Engineer: A phenylalanine on one of the target's helices meets both helices of our 67-residue minibinder. The target is a gliding motility-associated protein GldM N-terminal domain-containing protein.

Target sequence: MKKLFFLFAIIATLTSCQKTKDDLAVDFIKKSLRLMNNAGEEATIVSYGPLVPAQLKFEETEKGMQLKDEIDKINKEVSEDLKFLKQWAGIANIETDLDKVQSKIKLAHQLEDSLQAESLHFTYDTSMVMKPVVIKRNEGGIQITDTAYYFFDKTVTQLKGIKGKKNGTYQYFDFKTTYQRLTAPK

Starting binder: MSERRRALLRAALELFFKAQELAERMSGRDSDSDSDSDSDSDSESDIEELLESAFSKIYNVIFSDDD

Structure prediction before any mutation:
């Protein structure tokens, strides 16, 4: 019985010597960070999340971020314009300038409706899997702790993209789509 | 993104795609049962190292400050 138990343990370890998808993802992440550290980055892994089916929002894509940034820019302009016009409301006729502001508000609403429509119809490769990793690194003397999301195909043989924090928001970069944008005619 | 950063990102993605394609073709053959040779291991290790180096450059361009 004990020899049979040891034989089953040996067979189980031989079977587990075949790397899981999670092991493959961890191996890639560790190697990628080692190469970054050799280039002078000070990056350490704090923890891993589970390997899960990919989840993406349109707002996290490059196109979604561009649309959101345009909306935010218009809303900021409206706020500044209204503040300026309030200073002059009792002194000058500002009706034409208010009409221009109302046109900007209408445009922002149209862009928000477009963002919502694109979000509802947004599709991505749902066969992808993602591996979260919490990374602590030093940028310019400041310690930064962020989660990076590595996106693989379902067998974890190809890295498809990465999601990380840039300018305070999470952004997904799909490598193929990004390359196509960089090589597309103007 | 600056013109220089766009060019670096484009080049790094090209290298990444080529390295990933080569790595997939080598690992997806009958060589998985014959992968006991150090010379074959060195060749696949070199391609994998290029793949990870290209990724490191992609990551740095995308997520580091533009300044």
């Amino acid at each position: 019985m004990k020899k049979l138990f040891f034989l089953f343990a040996i067979i189980a370890t031989l079977t587990s010597c075949q790397k899981t998808k999670d092991d493959l993802a961890v191996d890639f992440i560790k190697k990628s960070l080692r190469l970054m550290n050799n280039a002078g980055e000070e990056a350490t892994i704090v923890s891993y999340g589970p390997l899960v089916p990919a989840q993406l929002k349109f707002e996290e894509t490059e196109k979604g971020m561009q649309l959101k940034d345009e909306i935010d820019k218009i809303n900021k302009e409206v706020s500044e314009d209204l503040k300026f016009l309030k200073q002059w409301a009792g002194i000058a006729n500002i009706e034409t300038d208010l009409d221009k502001v109302q046109s900007k508000i209408k445009l922002a609403h149209q862009l928000e409706d477009s963002l919502q429509a694109e979000s509802l119809h947004f599709t991505y490769d749902t066969s992808m899997v993602m591996k979260p990793v919490v990374i602590k690194r030093n940028e310019g003397g400041i310690q930064i702790t962020d989660t990076a999301y590595y996106f693989f195909d379902k067998t974890v043989t190809q890295l498809k993209g990465i999601k990380g924090k840039k300018n305070g928001t999470y952004q997904y970069f799909d490598f193929k789509t990004t390359y196509q944008r960089l090589t597309a005619p103007k | 993104m600056s013109e220089r950063r766009r060019a670096l990102l484009r080049a790094a993605l090209e290298l990444f795609f080529k390295a990933q394609e080569l790595a997939e073709r080598m690992s997806g053959r009958d060589s998985d049962s014959d992968s006991d040779s150090d010379s074959d291991s060195d060749s696949e290790s070199d391609i994998e190292e290029l793949l990870e180096s290209a990724f490191s450059k992609i990551y740095n361009v995308i997520f580091s400050d533009d300044d």

Analyst: That is the target's Phe175. Every structure here, and every gain, loss or tie, is a computational estimate rather than a measurement. Each mutant is compared with the template, the best design so far.

Engineer: What happens with Glu14 to Arg together with Tyr59 to Ser?

Analyst: In the binder's first helix, Glu14 rests against target Tyr179; in its second, Tyr59 lies on target Met36 and Ile162. This mutant ranks far lower, with no reliable placement. Losing the ring may uncover a hydrophobic patch, but the charge reversal could also be responsible.

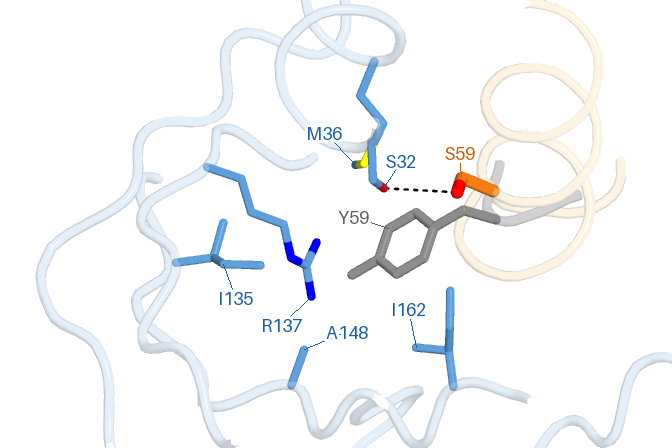
Tyr59 to Ser near target Met36 and Ile162, with the old side chain gray, the new one orange and target residues blue. Here and below, any dashes link polar atoms that lie close in one sampled model; some don't hold up in repeat predictions, and the text doesn't count them.

Engineer: And Ile62 to Asp?

Analyst: Ile62, in the second helix, touches target Phe173 and makes a backbone hydrogen bond to target Lys166. The ranking drops sharply, and the binder's position becomes uncertain. A carboxylate is probably costly to bury against an aromatic ring.

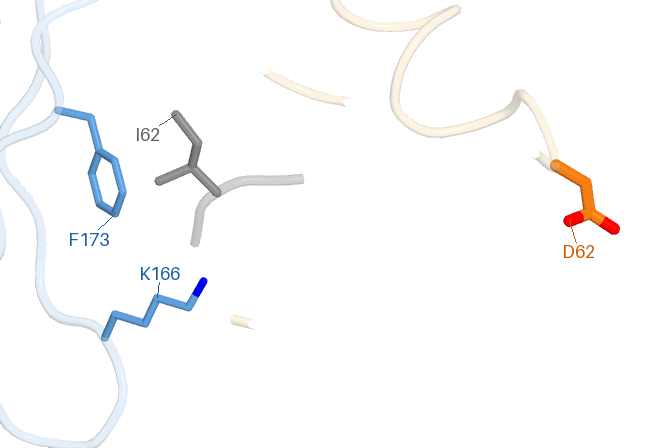
Ile62 to Asp, overlaid on the earlier design's pose, with target Lys166 and Phe173.

Engineer: How about Ser53 to Val?

Analyst: Ser53, on the same helix, only grazes target Leu35. The mutant ranks about level, so the template stays. Valine also just brushes Leu35, suggesting a peripheral position. Binder Glu52 gains a salt bridge to target Arg34, without evident benefit.

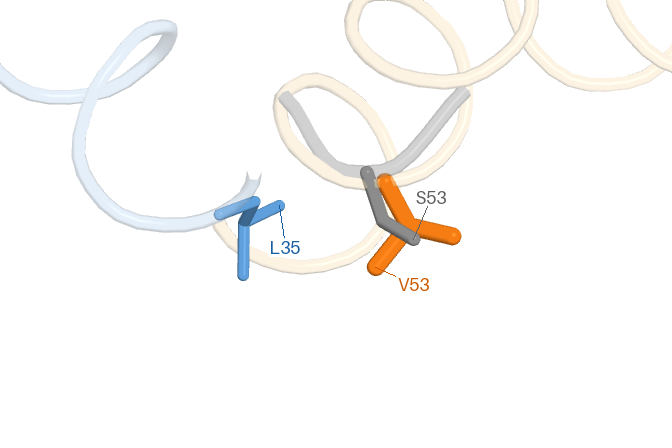
Ser53 to Val beside target Leu35.

Engineer: What does Leu13 to Met do?

Analyst: Leu13, in the first helix, nestles against target Phe175, Thr178 and Tyr179. Methionine ranks lower and yields no dependable pose. It is hydrophobic too, so leucine's branched, less flexible shape may be what suits this spot.

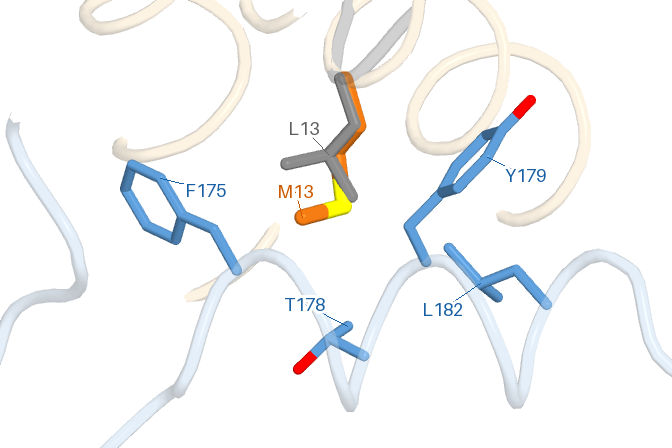
Leu13 to Met among target Phe175, Thr178, Tyr179 and Leu182.

Engineer: And Asn60 to Phe?

Analyst: Asn60, in the second helix, skims target Met36 and Glu41. The ranking is essentially unchanged, and we keep the template. The ring only brushes Glu41, apparently finding no hydrophobic surface to cover.

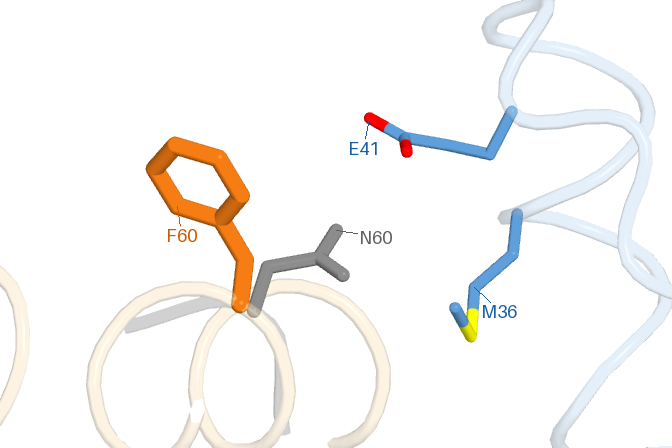
Asn60 to Phe near target Met36 and Glu41.

Engineer: What about Leu9 to Phe?

Analyst: Leu9 leans from the first helix onto target Leu182. This one ranks much lower, and the complex cannot be modelled with confidence. A rigid ring may be too bulky between the helices.

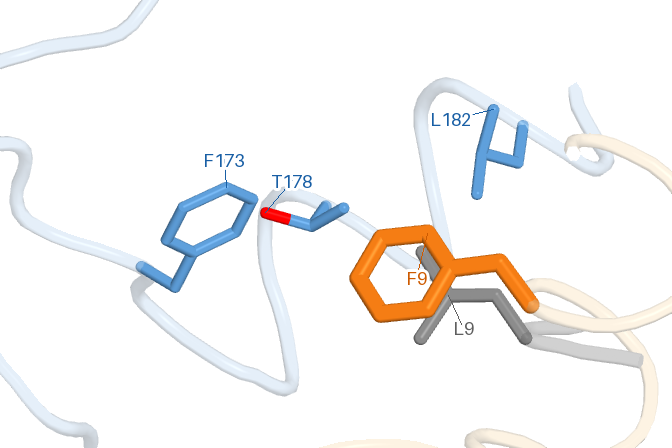
Leu9 to Phe with target Phe173, Thr178 and Leu182.

Engineer: Suppose we combine Arg6 to Thr with Tyr59 to Met.

Analyst: Arg6, early in the first helix, lies against target Leu182, while Tyr59 covers target Met36 and Ile162. The pair ranks lower, without a trustworthy pose. Both mutants lacking Tyr59 fall, which hints that its ring matters, but each carries another substitution that could be to blame.

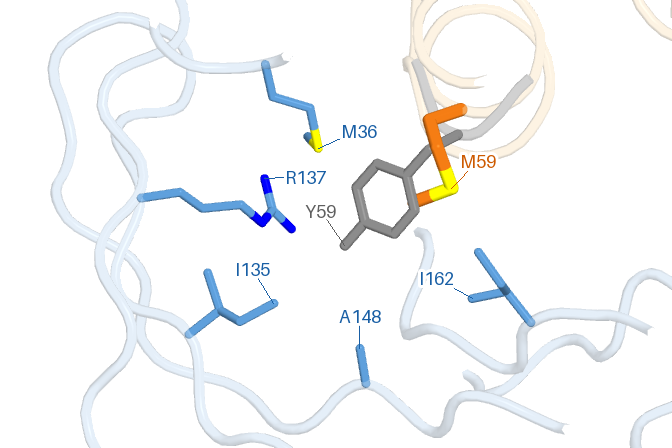
Tyr59 to Met near target Met36 and Ile162.

Engineer: How does Arg10 to Ile fare?

Analyst: Arg10, in the first helix, stretches across target Tyr179, Leu182 and Thr183, and hydrogen-bonds to Leu182's backbone. The mutant ranks higher and becomes the template. Isoleucine keeps the Leu182 and Thr183 contacts, and binder Arg6 takes over the hydrogen bond, though binder Leu13 loses touch with target Thr178. A compact hydrophobic group probably covers this surface more economically than a flexible, charged one.

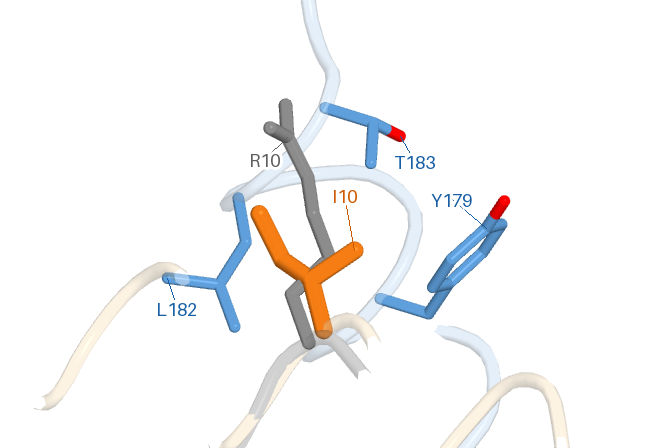
Arg10 to Ile against target Tyr179, Leu182 and Thr183.

Engineer: On that template, what about Ile62 to Ala?

Analyst: Ile62 has its side chain on target Phe173 and its backbone bonded to target Lys166. Alanine ranks lower. Both interactions survive, so the contacts alone don't explain it. Taken with the aspartate result, it suggests that Phe173 needs more hydrophobic bulk than a methyl group offers.

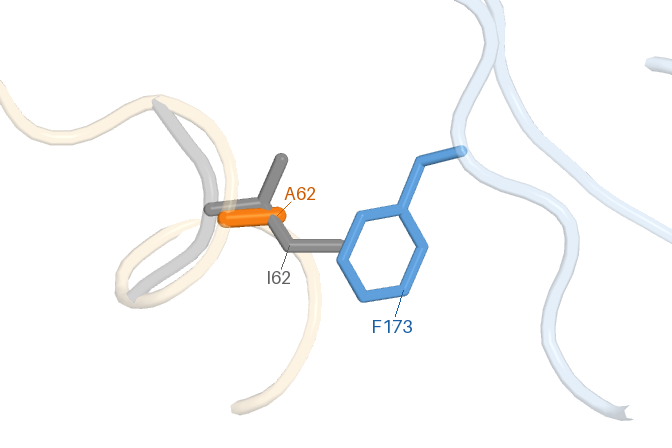
Ile62 to Ala beside target Phe173.

Engineer: And Ser56 to Val?

Analyst: Ser56, in the second helix, makes only glancing contact with target Met36. Valine ranks higher, so it joins Ile10 in the template. It settles against target Ser32 and Met36, while binder Glu52 gains contact with target Phe28 and a hydrogen bond to Ser32's backbone. The methyl groups likely fill a small gap between the helices.

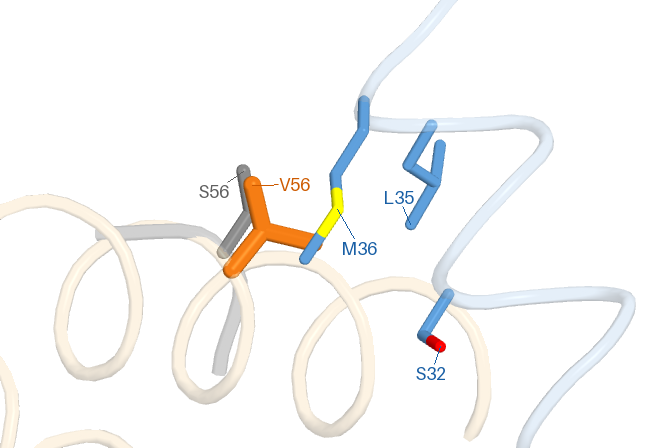
Ser56 to Val facing target Ser32, Leu35 and Met36.

Engineer: What comes of Glu52 to His with Phe63 to Tyr?

Analyst: Both sit in the second helix. Glu52 touches target Phe28 and Lys31 and bonds to Ser32's backbone; Phe63 lies on target Ile162, Gly164 and Phe173. The result is a tie, leaving the template as it is. Histidine contacts Phe28, Lys31 and Ser32, bonding to Phe28's backbone instead. Tyrosine adds target Lys165, Lys166 and a hydrogen bond to Gly164's backbone. The new bonds may merely repay the cost of displacing water, or the substitutions may offset each other.

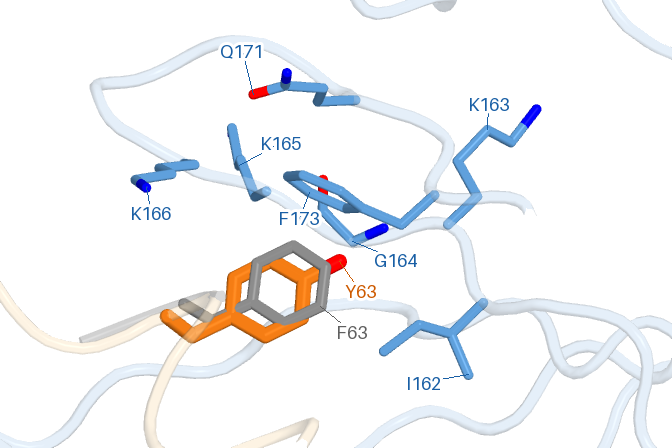
Phe63 to Tyr along target Ile162 through Lys166, with Gln171 and Phe173.

Engineer: What about Phe55 to Leu?

Analyst: Phe55 reaches from the second helix into a pocket of target Phe28, Ser32, Tyr150, Leu159, Ile162 and Phe175. Leucine ranks far lower. It touches only target Leu35, while binder Glu52 loses its Phe28 and Ser32 interactions and binder Phe63 leaves target Phe173. The ring seems to both fill the pocket and position the helix.

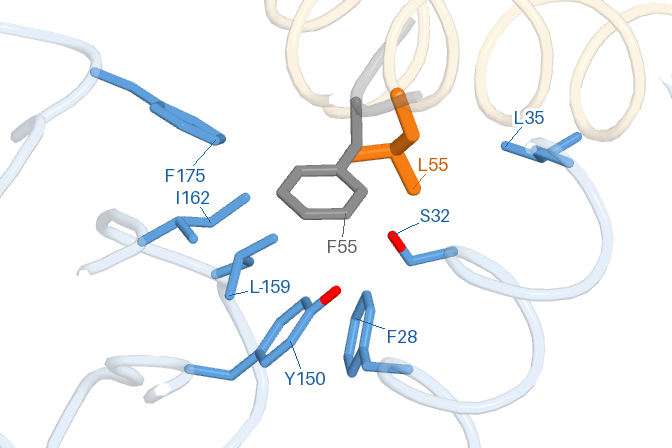
Phe55 to Leu amid target Phe28, Leu35, Tyr150, Leu159, Ile162 and Phe175.

Engineer: And Val56 to Phe?

Analyst: Val56 sits against target Ser32 and Met36. With phenylalanine, the design ranks lower. The ring meets target Leu35 and Met36, and binder Glu52 trades its Phe28 and Ser32 interactions for a salt bridge to target Arg34. Serine appears too small or polar here, and phenylalanine too large.

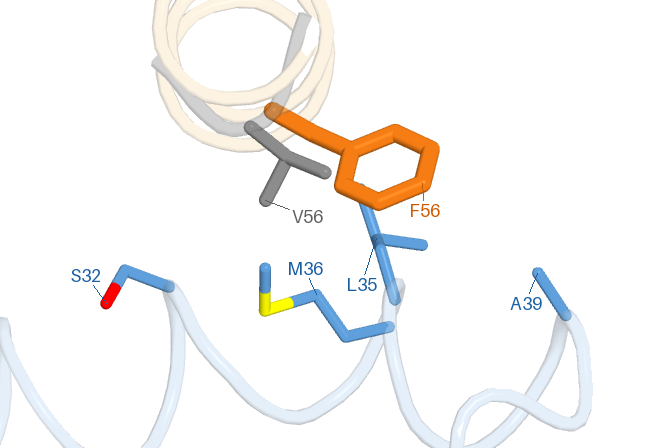
Val56 to Phe near target Ser32, Leu35, Met36 and Ala39.

Engineer: How does Phe17 to His compare?

Analyst: Phe17, in the first helix, lies against target Phe175, Lys176 and Tyr179. Histidine ranks much lower. It still touches both aromatic residues and bonds to Phe175's backbone, and binder Leu13 regains target Thr178, but the Lys176 contact disappears. A smaller, polar ring is presumably a poor partner for this aromatic cluster.

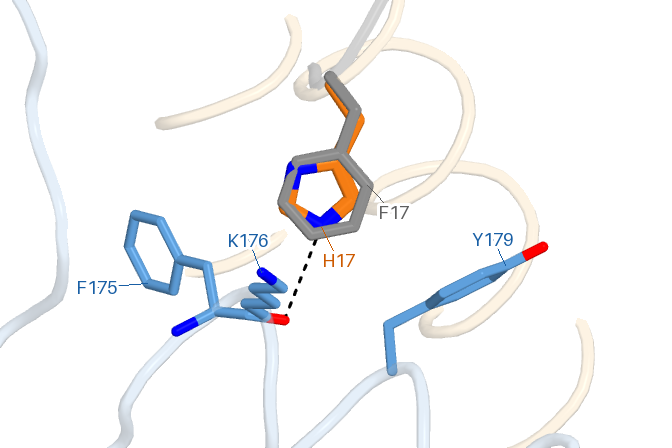
Phe17 to His with target Phe175, Lys176 and Tyr179.

Engineer: What happens with Glu24 to Ile?

Analyst: Glu24, late in the first helix, touches and hydrogen-bonds to Gln158 in a target loop. The ranking holds roughly steady, and the template stands. Isoleucine keeps the contact without the bond, and binder Glu52 loses its bond to target Ser32. Neither bond seems to contribute much.

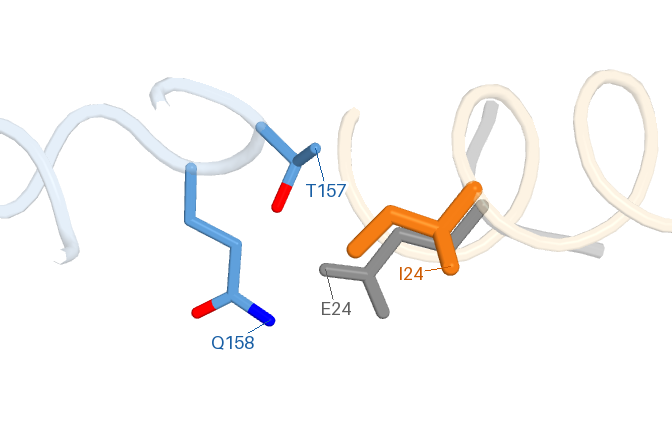
Glu24 to Ile beside target Thr157 and Gln158.

Engineer: And Glu24 to Ser?

Analyst: That shortens the side chain bonded to target Gln158. The mutant ranks about the same, so the template is unchanged. Serine makes no lasting contact with the target, suggesting that this position carries little of the interface.

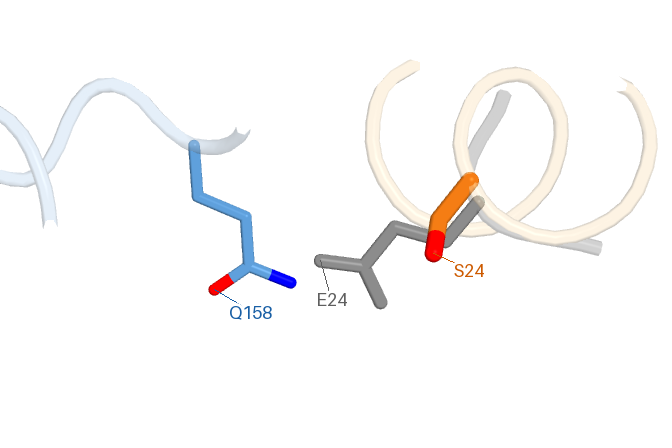
Glu24 to Ser near target Gln158.

Engineer: What about Glu24 to Val with Glu52 to Leu?

Analyst: Glu24 bonds to target Gln158, while Glu52 lies on target Phe28 and Lys31 and bonds to Ser32's backbone. Together the substitutions rank higher, and both enter the template. The side-chain hydrogen bonds go, but valine touches Gln158, and leucine covers Phe28, Lys31 and Ser32. Leucine plausibly suits Phe28's ring and Lys31's hydrocarbon stem. The ties at position 24 point toward Leu52 as the cause, but neither substitution appears alone, so the credit stays with the pair.

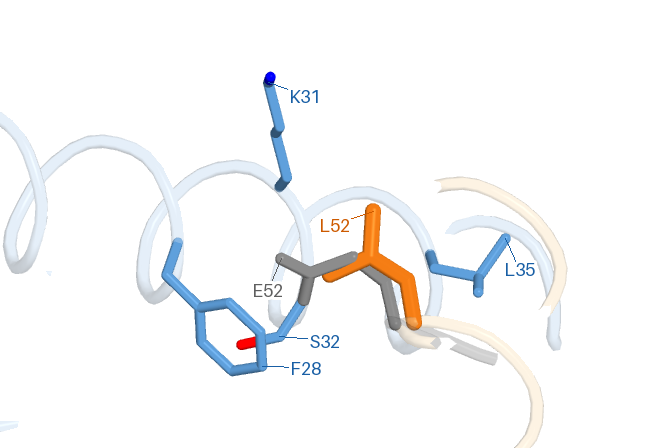
Glu52 to Leu against target Phe28, Lys31, Ser32 and Leu35.

Engineer: Which design is best overall?

Analyst: That one, which carries Arg10 to Ile, Glu24 to Val, Glu52 to Leu and Ser56 to Val. It ranks far higher than the start and has a confidently predicted interface, though whether it really binds is unknown.

Final binder: MSERRRALLIAALELFFKAQELAVRMSGRDSDSDSDSDSDSDSESDIEELLLSAFVKIYNVIFSDDD

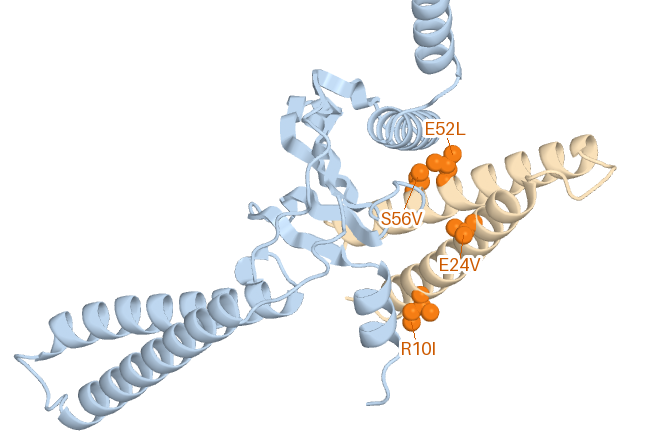
The whole final complex, with the target pale blue, the binder pale orange and side chains that differ from the start as orange spheres.

Engineer: So what does this target want from a binder?

Analyst: The predictions favor a hydrophobic face with closely matched side-chain sizes. On the binder's first helix, that means leucines at 9 and 13, isoleucine at 10 and phenylalanine at 17, covering the target helix from Phe175 to Thr183. On the second, they favor Phe55 in the pocket by target Phe28 and Phe175, a small branched valine at 56 against target Met36, and Ile62 on target Phe173. With less certainty, they support leucine at 52, tyrosine at 59 and an aromatic ring at 63.

Binder positions 24, 53 and 60 look tolerant, and a new hydrogen bond or salt bridge is no guarantee of better predicted binding. The predictions argue against large rings at 9 or 56, methionine at 13, a polar ring at 17, a smaller side chain at 55, and a charged or very small one at 62.